# A helical minibinder against an AT-hook motif protein

The starting design is a 94-residue minibinder that lays two helices across the β-strands of its target, AT-hook motif nuclear-localized protein 1-like isoform X2 from *Andrographis paniculata*.

Target sequence: MARTKTTHRERTVAPARNLRPTPSGSIEEHILTVNKGEDIFRKIMEVATIEPGVVFVNATGGILSLATICHYGQEWEHSIYEGQLELVSMVGTFAPFKDGVLSGKKGRMNITLLCPDGELLSGRVEGPTIAASAVQIKLSCSSQDEL

Starting binder: QPFKALIELLKESFEERLKKAVKYSEKFLKALRDLVDDNIEFIKEQIEELIENNEDDKEKVKELKEETKELTKLQKEYNEIIKEAMEKVKKKKQ

Structure prediction before any mutation:
Amino acid sequence: MARTKTTHRERTVAPARNLRPTPSGSIEEHILTVNKGEDIFRKIMEVATIEPGVVFVNATGGILSLATICHYGQEWEHSIYEGQLELVSMVGTFAPFKDGVLSGKKGRMNITLLCPDGELLSGRVEGPTIAASAVQIKLSCSSQDEL
Amino acid sequence: QPFKALIELLKESFEERLKKAVKYSEKFLKALRDLVDDNIEFIKEQIEELIENNEDDKEKVKELKEETKELTKLQKEYNEIIKEAMEKVKKKKQ
Repeated sequence: MARTKTTHRERTVAPARNLRPTPSGSIEEHILTVNKGEDIFRKIMEVATIEPGVVFVNATGGILSLATICHYGQEWEHSIYEGQLELVSMVGTFAPFKDGVLSGKKGRMNITLLCPDGELLSGRVEGPTIAASAVQIKLSCSSQDEL
Repeated sequence: QPFKALIELLKESFEERLKKAVKYSEKFLKALRDLVDDNIEFIKEQIEELIENNEDDKEKVKELKEETKELTKLQKEYNEIIKEAMEKVKKKKQ
């Protein structure tokens, strides 16, 4: 399998790490390390899908080789940027907002990147976001059973 | 309550970012403002949908409206701080 080096991701999201559920309303924090060549967006979505409650994403630092961004005010368009992109800031909120028929989590990830030429890129993450160096992401997860 | 915990996480995260942004430039401060605004507006939009879907539960609607008020207050506080930081950066360049 192409992803044979997945042990780090399994450690951070495996159900067995919660052998005894935390009290309702508790927040657990962990660090997700995304390795060079891996897709940050996909890794975060994997956690957001598995966790039962709120997942808050907080990251600064690291280098990306590719980012897929929807700039603010351009709802139907996204841009793909390649190069050495410094991760200035990333914030994400994923929560099981009750949505009726299309149940599941809704989320928003916002990102600010610094290009080598000194320009900033900012917007919403809407696709592949590839690490060029190890990126450490702080995840804060609620163990809430329902909302 | 999950929204209360989320609001505290937002406060903590945005305070950390504000400290870094103030050190650098007006362009970083604008990016921080846009990031904060978009994330908070997303959450407020989701709460409004919950309110619309639960109009018959008056206690739940009251709670959700209070959460929206807290988010709006947080947003205003950060925008005011960012505006003040931008003014300081402009004065130093002059």

The binder's first helix gathers L6, L9, L10 and S13 around target F56, while its R17 hydrogen-bonds to target N58 and S89. The second helix runs from a hydrophobic patch at target V88, L114 and L120, past N110 and R108, to F97 and K106. All structures here are predicted, and each verdict on binding is computed from them rather than measured.

## The arginine pair and the rims

The first mutant, D38W, is predicted to be strongly deleterious. Binder D38 forms salt bridges with target R108 and R124 and a hydrogen bond with N110. With tryptophan there, no reliable pose emerges, perhaps because the indole is too bulky for this polar site.

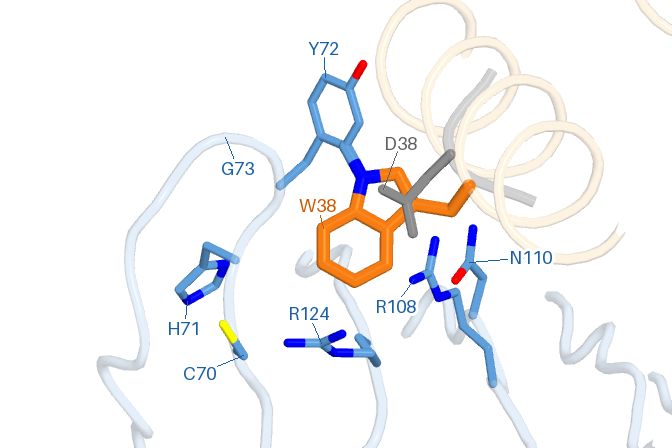
D38W near target Y72, R108, N110 and R124, with the old side chain gray, the new one orange and target residues blue. Here and below, any dashes link polar atoms that lie close in one sampled model; the description keeps to bonds found in a majority of the models.

A5N, in the first helix, is predicted to be beneficial. Alanine only touches target I27; asparagine keeps that contact and hydrogen-bonds to S142 and the G25 backbone, probably by reaching polar groups that a methyl cannot use. This becomes the best design so far.

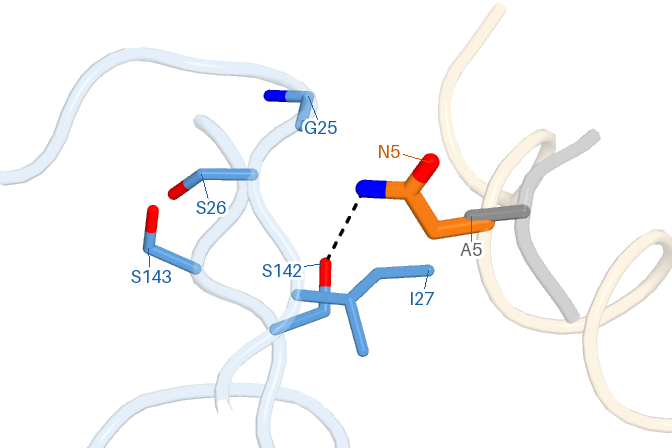
A5N beside target G25, I27 and S142.

For F28H the prediction is neutral. Phenylalanine covers target V88, L114 and L120, whereas the more polar histidine reaches only L120. Full coverage seems unnecessary, but the mutation is not kept.

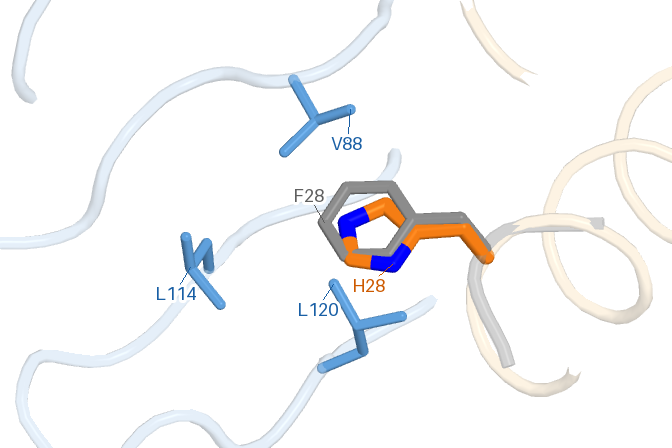
F28H with target V88, L114 and L120.

## The central strands and the F97 loop

Together, R17L and D34W are predicted to be strongly deleterious. Leucine rests on target S89 but cannot make arginine's hydrogen bonds to N58, S89 and the M90 backbone. Tryptophan extends the binder's contact with target Y72 to G123 and R124, and the pose shifts. Either mutation could be responsible, and both are dropped.

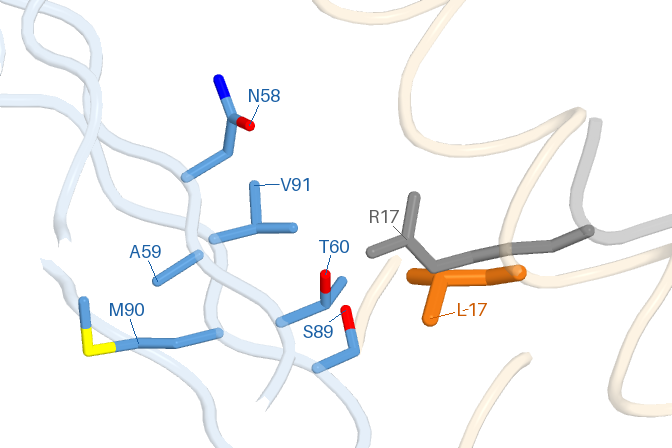
R17L among target N58, S89 and M90.

The pair N39Y and F42T is also predicted to be deleterious, though less so. Tyrosine exchanges a hydrogen bond to target N110 for one to T93 and lies against F56, V91 and G92. Threonine hydrogen-bonds to target R108 but gives up phenylalanine's spread over F97, K106 and G107. That lost surface may outweigh the gains, although the two effects cannot be separated.

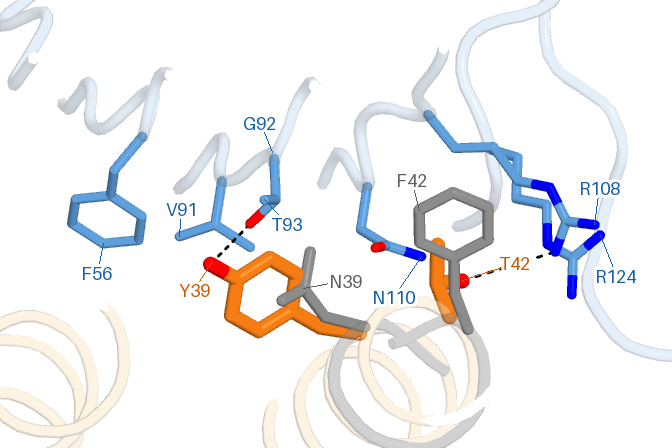
N39Y and F42T near target V91, T93, R108 and N110.

Combining L50N with N54Q gives a mutant predicted to be deleterious. Binder L50 contacts target F97, K98 and L147, and asparagine retains only L147. Binder Q54 newly reaches K98, but the binder's F3, F42 and I43 all lose F97, so poorer burial of that ring is a possible cause.

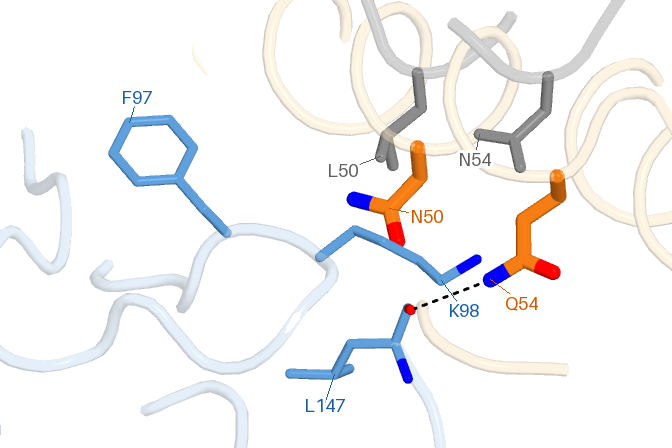
L50N and N54Q beside target F97, K98 and L147.

N39Q with L50Y is predicted to be neutral. Glutamine keeps the hydrogen bond to target N110 and adds others to T93 and the V91 and R108 backbones. Tyrosine only grazes target P96, E146 and L147, and the F97 contacts disappear again. A gain and a loss may cancel, and the A5N design remains the best so far.

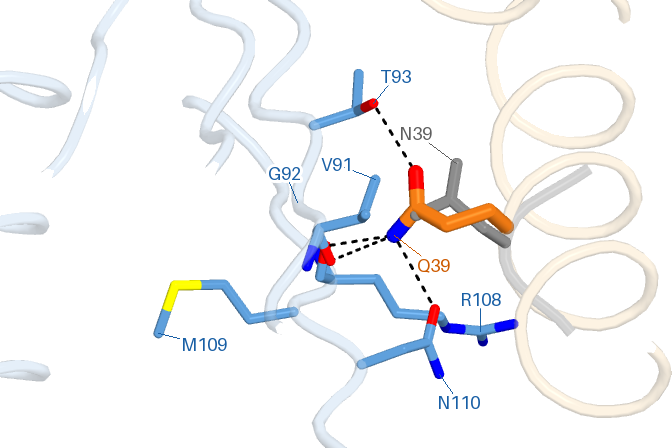
N39Q with target V91, T93, R108 and N110.

Paired with S13V, N39Q is predicted to be beneficial. Glutamine builds the same network, its extra methylene apparently letting the amide span neighbouring strands. Valine, more hydrophobic than serine, contacts target N58 as well as F56. Neither mutation is tested alone, so the credit belongs to the pair, and both join A5N in the best design so far.

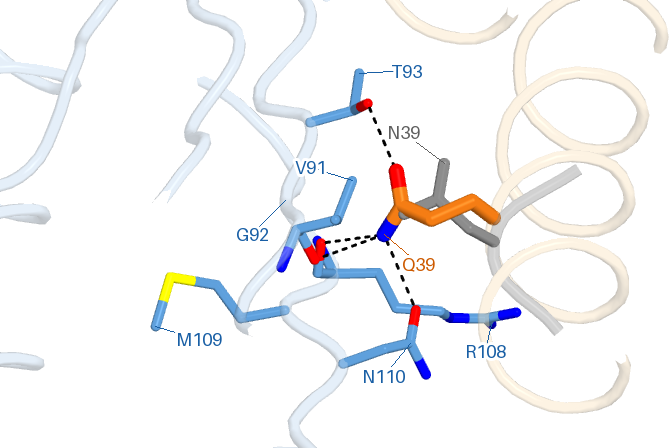
N39Q amid target V91, G92, T93, R108 and N110.

## The surface around N110

The double mutant L35M and K60L comes out neutral in the prediction. Methionine keeps leucine's contacts with target V91 and N110 but loses S89. Binder K60 only brushes target L147, and its replacement has no lasting partner. Neither is carried forward.

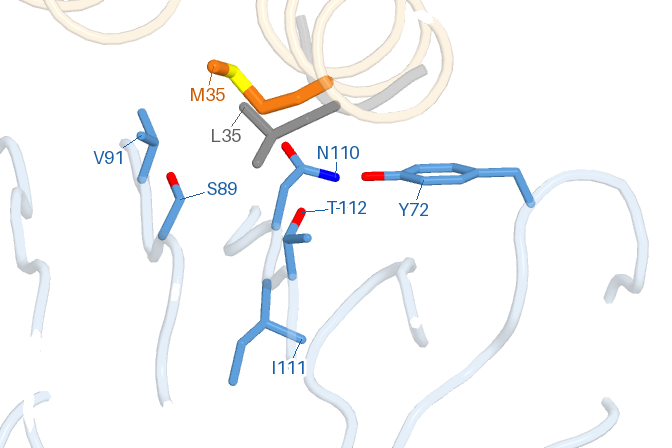
L35M near target S89, V91 and N110.

F3S with Q39T is predicted to be deleterious. Serine abandons phenylalanine's contacts with target V54 and Q144, and binder L6 loses V54 and F56. The short threonine keeps only the N110 hydrogen bond from glutamine's network. Both sites lose contacts, so either may account for the decline.

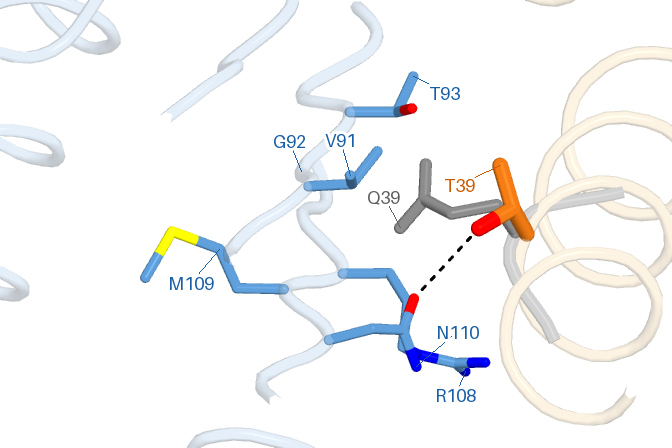
Q39T with target V91, T93, R108 and N110.

A neutral effect is predicted for L35I, which is not retained. Like methionine, isoleucine sits on target V91 and N110 and lets go of S89, suggesting that the exact shape matters little here.

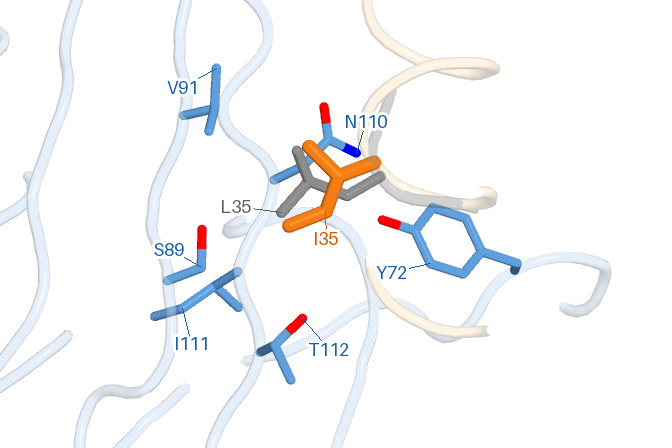
L35I beside target S89, V91 and N110.

Q39M is predicted to be deleterious. Methionine is about as long as glutamine and lies against target V91, G92, T93 and N110, but makes none of its hydrogen bonds. This single mutation is the best evidence that the amide matters, and that filling the space is not enough.

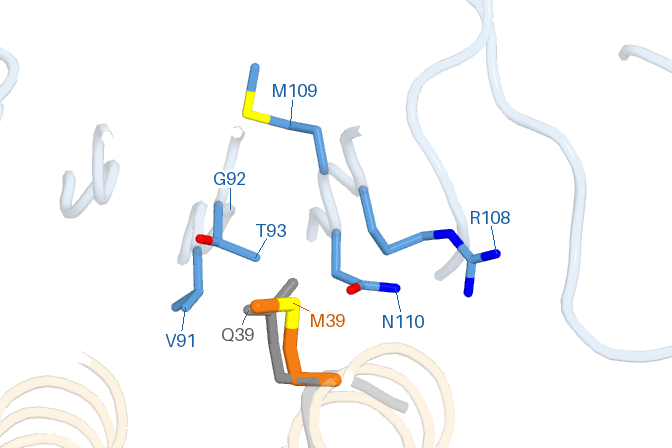
Q39M against target V91, G92, T93 and N110.

## From R124 and K106 back to the central strands

The prediction for D38S is neutral. Serine forfeits the salt bridges to target R108 and R124 and the contact with Y72, yet hydrogen-bonds to R108 and N110. Set beside the tryptophan result, this suggests that a small polar side chain matters more than the charge. The best design so far keeps its aspartate.

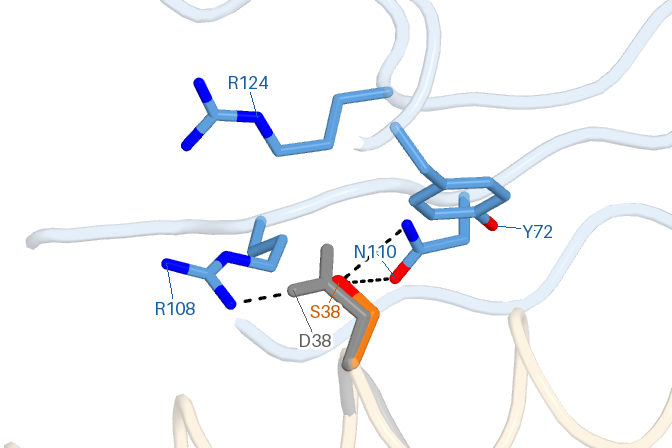
D38S near target Y72, R108, N110 and R124.

Introducing F42K and E49K together is predicted to be strongly deleterious, and no dependable pose is found. Binder F42 had covered target T93 and the stretch from K106 to R108, while binder E49 formed a salt bridge with K106. Two lysines facing this basic surface would plausibly be repelled, and the aromatic packing is removed as well.

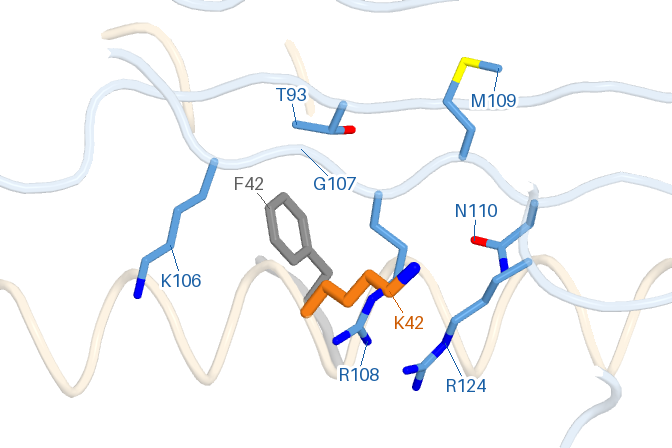
F42K laid onto the earlier design's pose, near target T93, K106, G107 and R108.

L35Y is predicted to be neutral and is not adopted. Tyrosine keeps all of leucine's partners and adds a hydrogen bond to target S89, while binder Q39 loses its bond to the V91 backbone. The site evidently has room for a ring but gains nothing from it.

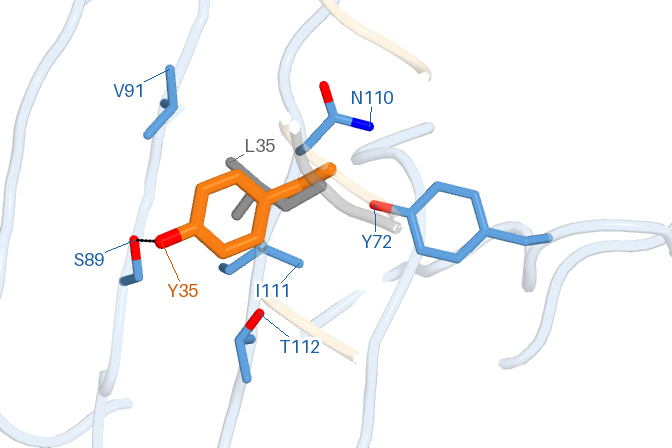
L35Y with target S89, V91 and N110.

For D38L with Q39G, the predicted effect is strongly deleterious, with no trustworthy pose. The mutations remove both side chains that hydrogen-bond to target N110. Leucine also puts a nonpolar group beside the target's arginines, and glycine may weaken the helix, but their shares of the damage are unknown.

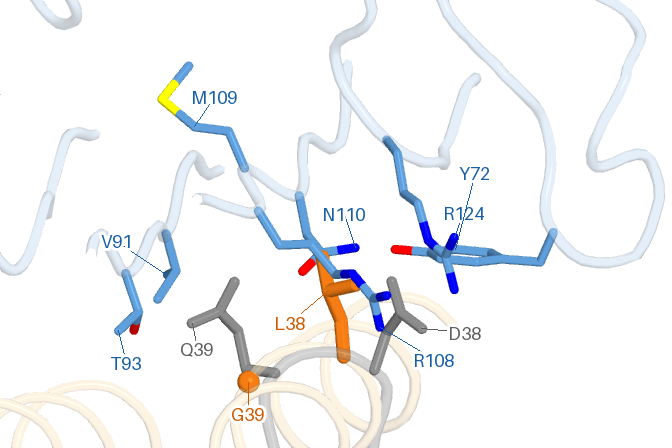
D38L and Q39G laid onto the earlier design's pose, near target T93, R108, N110 and R124.

E41N is predicted to be neutral and is left out. Glutamate only skims target R108 and asparagine makes no stable contact, as expected of a peripheral position. The hydrogen bond from binder N5 to target S142 disappears here, as in some other neutral mutants, so it is unlikely to be the whole explanation for A5N.

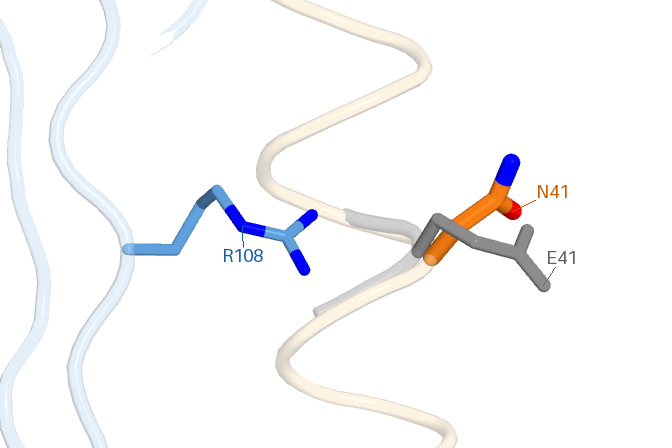
E41N beside target R108.

## What the target wants

The best design overall carries A5N, S13V and N39Q. It is predicted to bind much better than the starting design, and its interface is modelled with confidence.

Final binder: QPFKNLIELLKEVFEERLKKAVKYSEKFLKALRDLVDDQIEFIKEQIEELIENNEDDKEKVKELKEETKELTKLQKEYNEIIKEAMEKVKKKKQ

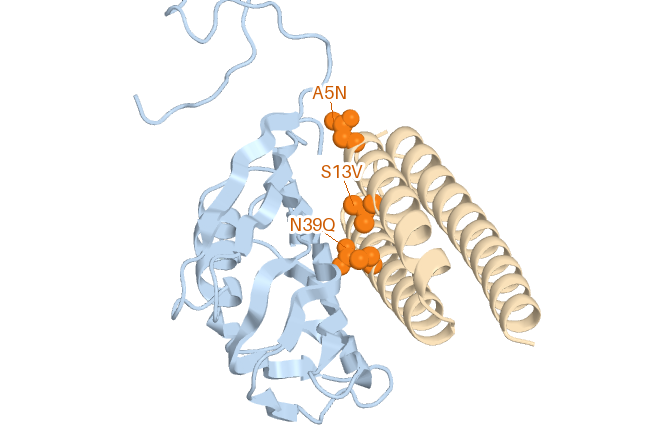
The final complex, with the target pale blue, the binder pale orange and the side chains that differ from the start as orange spheres.

The predictions favor a polar centre flanked by hydrophobic packing. At binder position 39 they favor glutamine, long enough to hydrogen-bond to target T93, N110 and the nearby backbone. Binder position 38 suits a small polar residue, aspartate or serine, facing target R108 and N110, and position 5 prefers asparagine to alanine at the rim.

Around target F56, the favored design has leucines at binder positions 6, 9 and 10, none of which was varied, and valine at 13. The binder's F3, R17, F42, E49 and L50 are worth keeping, although the evidence for each comes only from double mutants. Binder position 35 accepts several hydrophobic or aromatic side chains, and positions 28 and 41 each tolerate the one change tried.

The predictions argue against great bulk at binder position 38, against trading the amide at 39 for a nonpolar side chain, and against placing lysines opposite the target's K106 and R108.